The target is bacterial glutaredoxin.

Target sequence: MSAEVKVYSTTFCPYCVRAKSLLERKGVAFTEINLDQEAPEVKTELIQQTKHRTVPQIFINNEFIGGFDQLYALEKAGKLDELLA

Starting binder sequence: DDEEEDEEFVRIFRYKIKKIYRRAKDGRISQDEVREIFRQLKENPEGIRLFRLAIRALAEENDEEALEAARFFSRLFLEILAE

This is the structural model for those sequences.
């Protein structure tokens, strides 16, 4: 069973590109939700849930991990594979 | 100093700009949806910098559609910045 990964993004977002590239290099499947293509309520609800206003916003198995910095820190610490297992 | 990383992002942004332009022309994306993309971009300084580089690169392509897209989105983004 593989982890469910979601990435909330916008169309012109360099850190979103970096986050997706990291996941791709590790062979991780993920669902991208582009907030520019969603109803405004989706963004409002996301911010209310996570208390973060910026993208990317990354979830692994429905747990909010944070943005790119948090994802990269997990990878650097060798802990990302454990979360994805 | 990371000109190679910028070039990769510029390539990605050029692709996205052309794709959005085609979809807008074909009516597959609404005018409100296009404007929202640029309102979100307005909040992202690194995105703005790379977007401007991508627009410049599109204007230098020997491709009529790329030039049309560059002109259209340059004007649109100026309108969004002025709001």
């Amino acid at each position: 069973m593989s982890a469910e990964v979601k990435v909330y993004s916008t169309t012109f977002c360099p850190y979103c590109v970096r986050a997706k590239s990291l996941l791709e290099r590790k062979g991780v499947a993920f669902t991208e939700i582009n907030l520019d293509q969603e109803a405004p309520e989706v963004k409002t609800e996301l911010i209310q849930q996570t208390k973060h206003r910026t993208v990317p916003q990354i979830f692994i198995n429905n747990e909010f991990i944070g943005g790119f910095d948090q994802l990269y820190a997990l990878e650097k610490a060798g802990k990302l594979d454990e979360l994805l297992a | 100093d990371d000109e190679e990383e910028d070039e990769e992002f510029v390539r990605i942004f050029r692709y996205k700009i052309k794709k959005i332009y085609r979809r807008a022309k074909d009516g597959r994306i609404s005018q409100d949806e296009v404007r929202e993309i640029f309102r979100q971009l307005k909040e992202n300084p690194e995105g703005i910098r790379l977007f401007r580089l991508a627009i410049r690169a599109l204007a230098e392509e020997n491709d009529e559609e790329a030039l049309e897209a560059a002109r259209f989105f340059s004007r649109l983004f100026l309108e969004i910045l002025a709001e």

All structures and binding changes described here are computational predictions, not experimental observations.

## Candidate 1: I12W and F51M

Binder I12, in helix 1, grazes target V17, while F51, in helix 3, rests against target F12. With both substituted, predicted binding is much weaker, and the model cannot place the binder confidently. Tryptophan may be too bulky, or the aromatic contact of F51 may be missed.

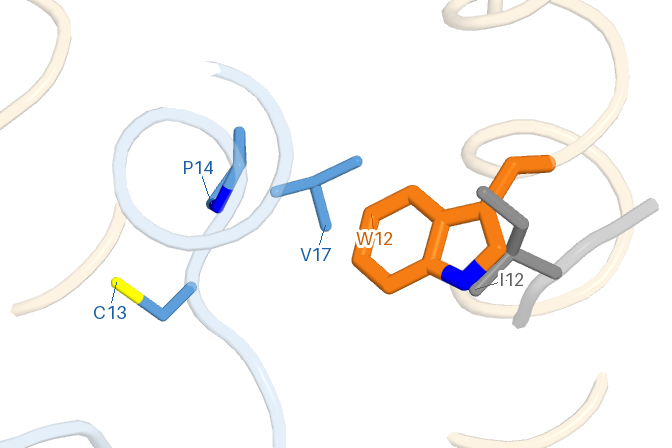
I12W near target C13, P14 and V17, with the old side chain gray, the new one orange and target residues blue. Here and below, any dashes link polar atoms that lie close in one sampled model; some don't hold up in repeat predictions, and the text doesn't count them.

## Candidate 2: F13W and I37R

Binder F13 lies against target F12 and P14, and I37, in helix 2, against target T11, F12 and D36. Predicted affinity is far lower, with no reliable pose. A larger ring and a new charge could each disturb the nonpolar packing around target F12.

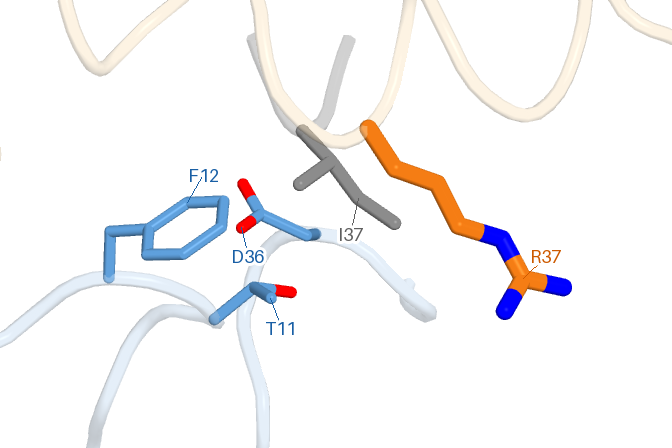
I37R with target T11, F12 and D36.

## Candidate 3: K16Y and E36M

Binder K16 hydrogen-bonds to the backbone of target T11 and packs against T11 and F12, despite the like charge of target K20 nearby. Binder E36 only brushes target D36. By the model, this candidate is much less likely to bind, and its placement is uncertain. Losing the lysine's hydrogen bond is one possible cause.

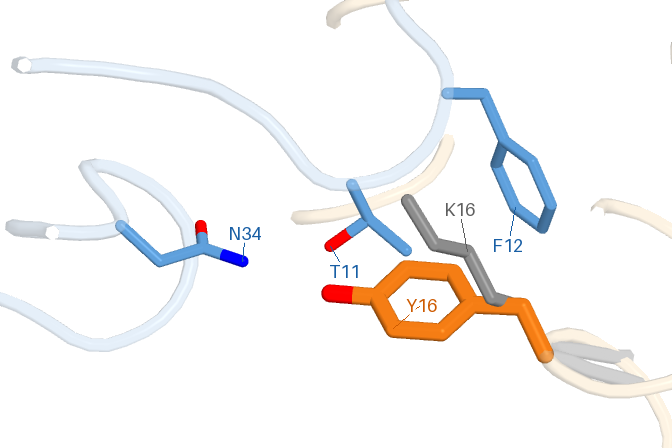
K16Y laid onto the earlier design's pose, with target T11, F12 and N34.

## Candidate 4: E36Y and L67V

Binder E36 has only its marginal contact with target D36, and L67, in helix 4, has no steady contact. Predicted binding is much stronger, and this becomes the working design.

Y36 packs against target D36 and P40, although binder Q40 loses touch with target T10. V67 stays off the interface. Tyrosine probably helps by replacing a negative charge near an aspartate with a broad packing surface, though an indirect effect of V67 cannot be excluded.

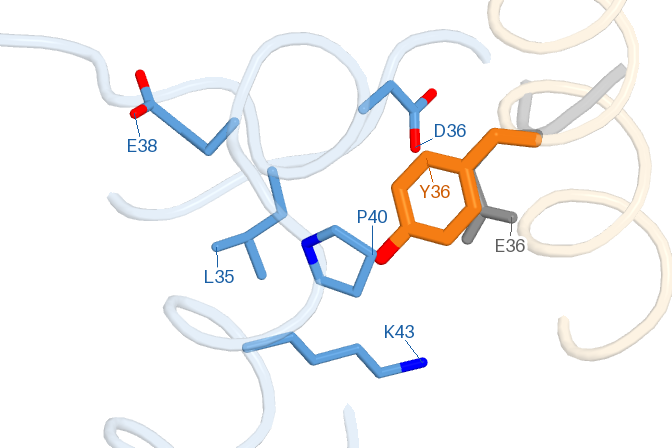
E36Y with target L35, D36, E38, P40 and K43.

## Candidate 5: E43R and E46L

Binder E43 forms a salt bridge with target K43, and binder E46 leans on target P14. Predicted affinity is far lower than the working design's, and no dependable pose emerges. Arginine would turn the attraction to K43 into repulsion, a plausible cause, though leucine may contribute.

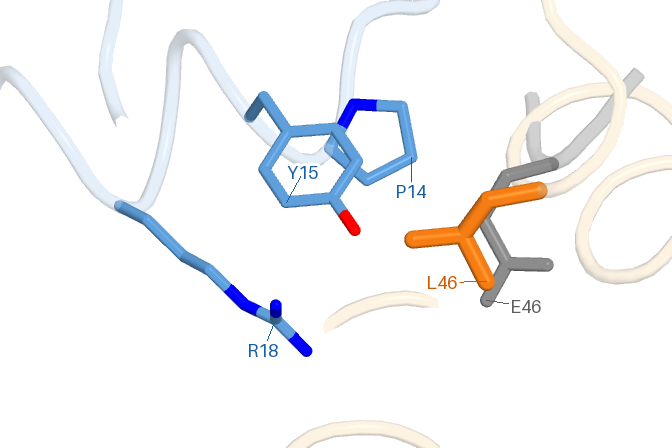
E46L with target P14, Y15 and R18.

## Candidate 6: F9R and L50M

Binder F9 covers target P14, V17 and R18, while L50 also meets P14. The model rates this pair much less likely to bind and finds no convincing arrangement. Arginine seems poorly suited to a largely nonpolar patch bordered by another arginine, but its effect is not separated from methionine's.

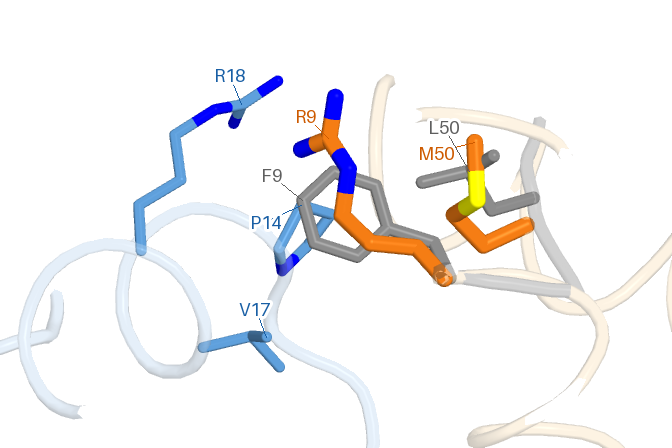
F9R and L50M laid onto the earlier design's pose, with target P14, V17 and R18.

## Candidate 7: K16L and Y36R

Binder K16 bonds to the target T11 backbone, and Y36 packs against target D36 and P40. Predicted binding is much weaker.

The binder shifts, bringing L16 against target F12, P14 and V17, while R36 forms a salt bridge with target D36. Binder E8 replaces E5 as the partner of target R18, and binder I17 leaves target F12. The new contacts apparently cannot make up for those surrendered.

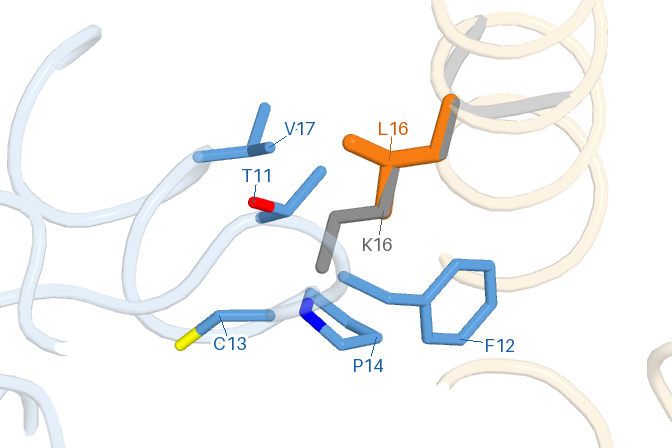
K16L with the old binder laid onto the new pose, showing target T11, F12, C13, P14 and V17.

## Candidate 8: F38Y and L50G

Binder F38 touches target F12, and L50 touches target P14. Predicted affinity is much lower. Neither new residue keeps a steady contact, and binder F9 loses target R18, though some contacts appear elsewhere. Glycine removes a packing side chain and can destabilize a helix, while tyrosine's hydroxyl may fit poorly in nonpolar surroundings.

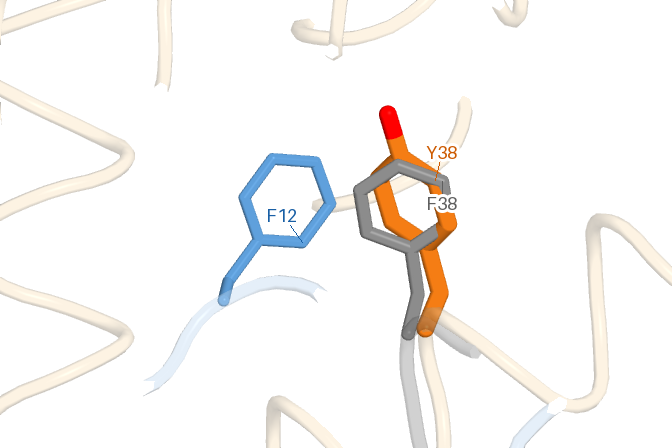
F38Y with target F12.

## Candidate 9: D6E and E33R

Neither binder D6, in helix 1, nor E33, in helix 2, contacts the target steadily. Predicted affinity is higher, and both substitutions enter the working design.

R33 hydrogen-bonds to the backbone of target D36 and E38 and packs against D36 and Q37. Binder E46 also gains a salt bridge with target R18. Since E6 still makes no steady contact, the likelier contributor is arginine, whose long, positive side chain suits this acidic stretch.

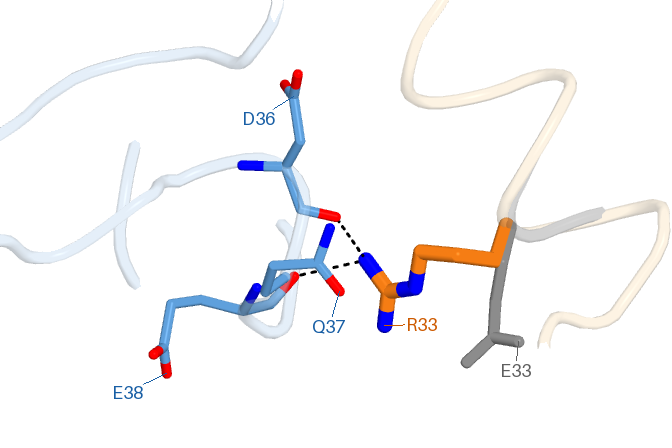
E33R with target D36, Q37 and E38.

## Candidate 10: F13V and K16E

Binder F13 packs against target F12 and P14, and K16 engages target T11 and F12. This candidate is far less likely to bind, by the model, and has no trustworthy pose. Valine offers less packing surface, and glutamate, although opposite in charge to target K20, cannot donate lysine's hydrogen bond. Either loss could matter.

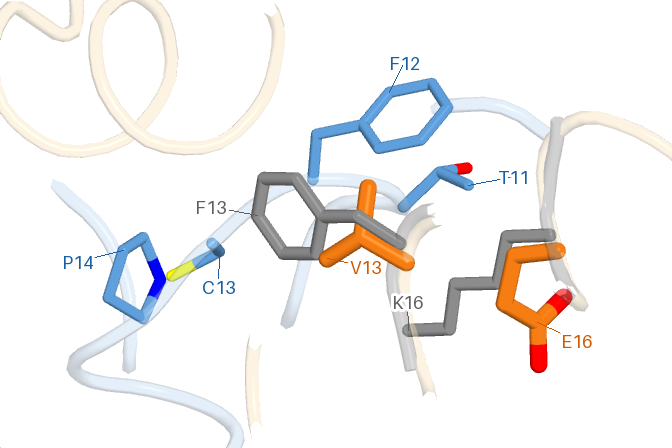
K16E and F13V laid onto the earlier design's pose, with target T11, F12, C13 and P14.

## Candidate 11: E46Y and L50V

Binder E46 and L50 both touch target P14, and E46 also pairs with target R18. Predicted binding is essentially unchanged, so the working design stays. Y46 and V50 both keep contact with P14, and binder E5 now packs against R18. The salt bridge from position 46 appears dispensable here.

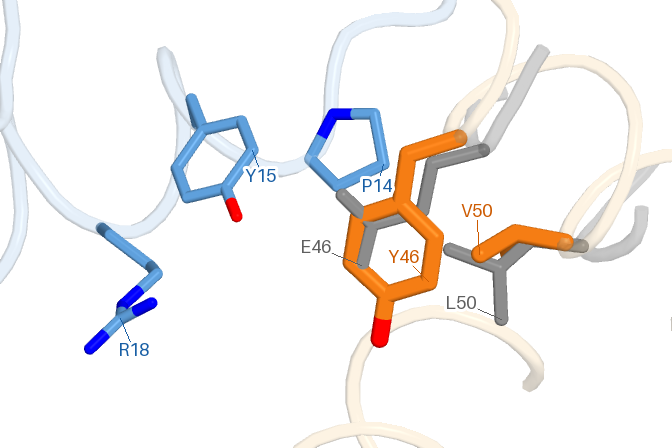
E46Y and L50V with target P14, Y15 and R18.

## Candidate 12: K16Y and R33K

Binder K16 bonds to the backbone of target T11, and R33 to that of target D36 and E38. Predicted affinity is lower. Y16 packs against T11 and F12 without the hydrogen bond, while K33 keeps the backbone bonds but loses contact with target Q37. Either omission could explain the decline.

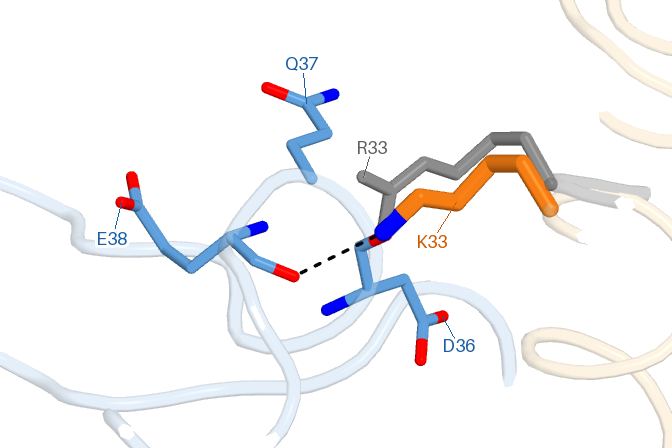
R33K with target D36, Q37 and E38.

## Candidate 13: R33N and G47Y

Binder R33 grips target D36, Q37 and E38, whereas G47, in helix 3, scarcely reaches target F12 and P14. The model predicts much weaker binding.

N33 has no steady contact, probably because it is too short. Y47 packs against P14, but binder K16 loses its hydrogen bond and Y36 leaves target P40. The added ring may be pushing the binder out of position.

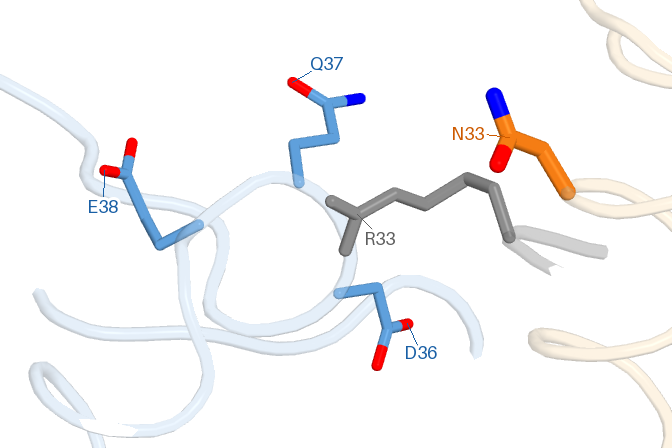
R33N with target D36, Q37 and E38.

## Candidate 14: I17Y and E46Y

Binder I17 sits against target F12, and E46 contacts target P14 and R18. Predicted affinity is far lower, and the model settles on no clear pose. Because E46Y was tolerated alongside L50V, suspicion falls on Y17, which may crowd target F12.

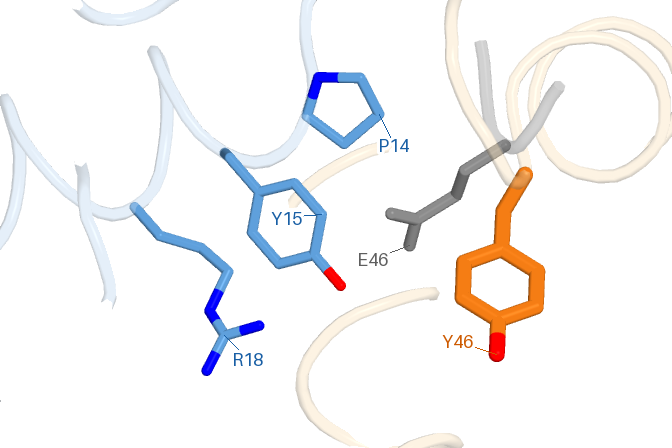
E46Y with target P14, Y15 and R18.

## Candidate 15: F9I and Q40N

Binder F9 packs against target P14, V17 and R18, while Q40 touches target D36 and hydrogen-bonds to target K43. Predicted binding is stronger, and this becomes the working design.

I9 keeps the same partners, and N40 hydrogen-bonds to both D36 and K43. Binder F13 gains contact with target C13, and binder F51 with target F12, although the E46 salt bridge disappears. The smaller side chains may allow a closer fit, but neither can be credited alone.

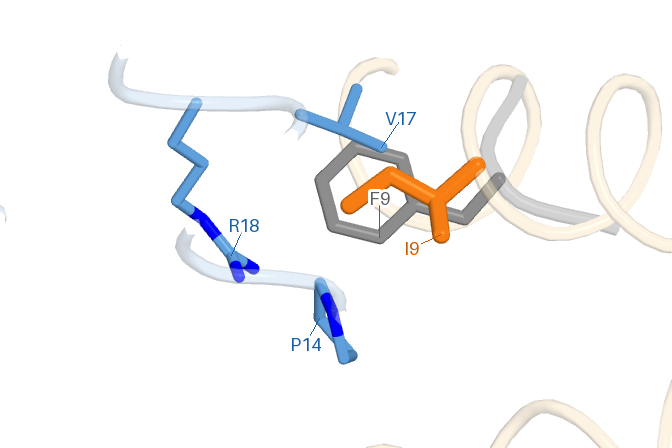
F9I with target P14, V17 and R18.

## Candidate 16: I12V and N40R

Binder I12 now packs against target V17, and N40 links target D36 and K43. By the model, the candidate is much less likely to bind.

V12 retains its contact. R40 forms a salt bridge with D36 but presses its positive charge against K43, which loses its bridge to binder E43. Binder R33 and Y36 also let go of target E38 and P40, respectively. The charge conflict probably outweighs the new pairing.

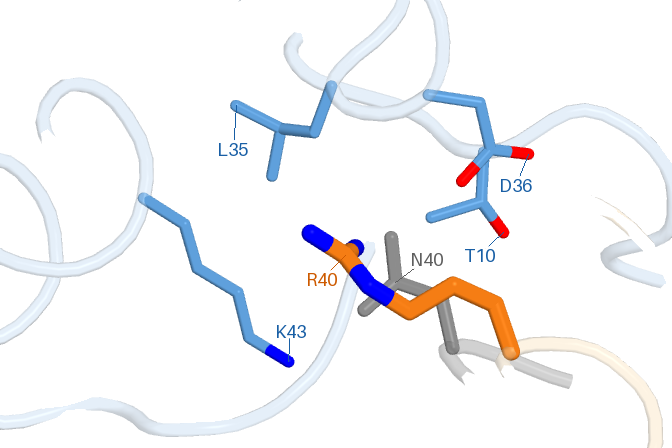
N40R with target T10, L35, D36 and K43.

## Candidate 17: F13I and L41M

Binder F13 spans target F12, C13 and P14, and L41 packs against target F12. Predicted affinity is lower. I13 and M41 touch only F12, which loses its contacts with binder K16 and F51. Isoleucine probably cannot cover as much of this site as the flat ring, though methionine may share responsibility.

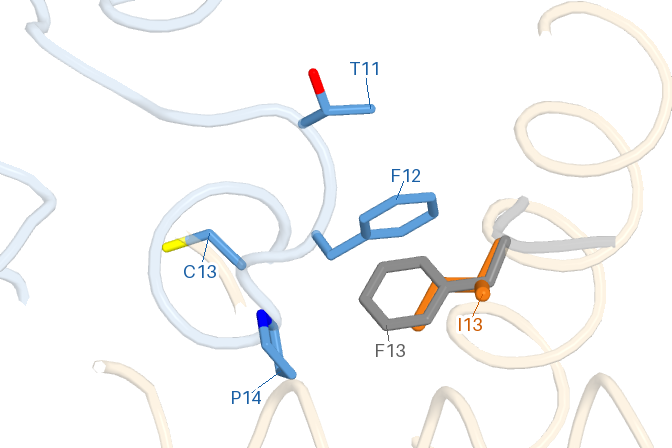
F13I with target T11, F12, C13 and P14.

## What the target asks of a binder

Candidate 15 is the best design overall, carrying D6E, F9I, E33R, E36Y, Q40N and L67V. Its interface is modelled with confidence, and its predicted binding is much stronger than the starting binder's.

Final binder sequence: DDEEEEEEIVRIFRYKIKKIYRRAKDGRISQDRVRYIFRNLKENPEGIRLFRLAIRALAEENDEEAVEAARFFSRLFLEILAE

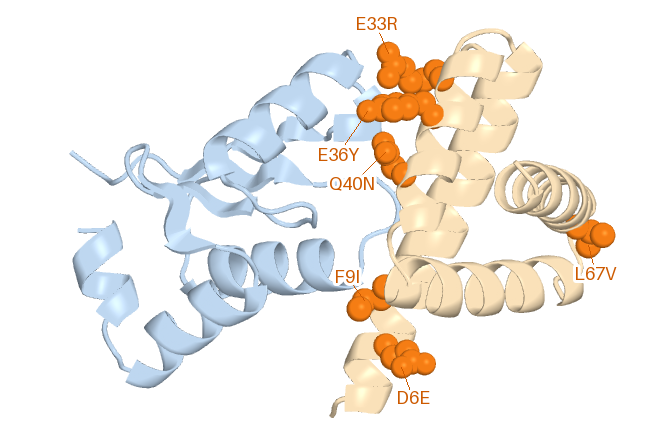
The whole final complex, with the target pale blue, the binder pale orange and side chains that differ from the start as orange spheres.

The predictions favor a nonpolar enclosure for target F12, built from binder F13, I17, I20, I37, F38, L41 and F51. Phenylalanine fares best among the residues tried at binder position 13, and lysine at 16, where it bonds to the target T11 backbone. The target patch of P14, V17 and R18 suits a compact hydrophobic residue at binder position 9, with E5 pairing with R18. Binder positions 46 and 50 allow some variation while touching P14.

Along target D36 to K43, the model favors a long, positive hydrogen-bond donor at binder position 33, tyrosine at 36, a short neutral amide at 40 and a negative charge at 43.

The predictions argue against extra bulk or charge around target F12, positive side chains facing target R18 or K43, and stripping away the packing on target P14. Because every substitution was tested with a partner, these preferences for individual positions remain inferences.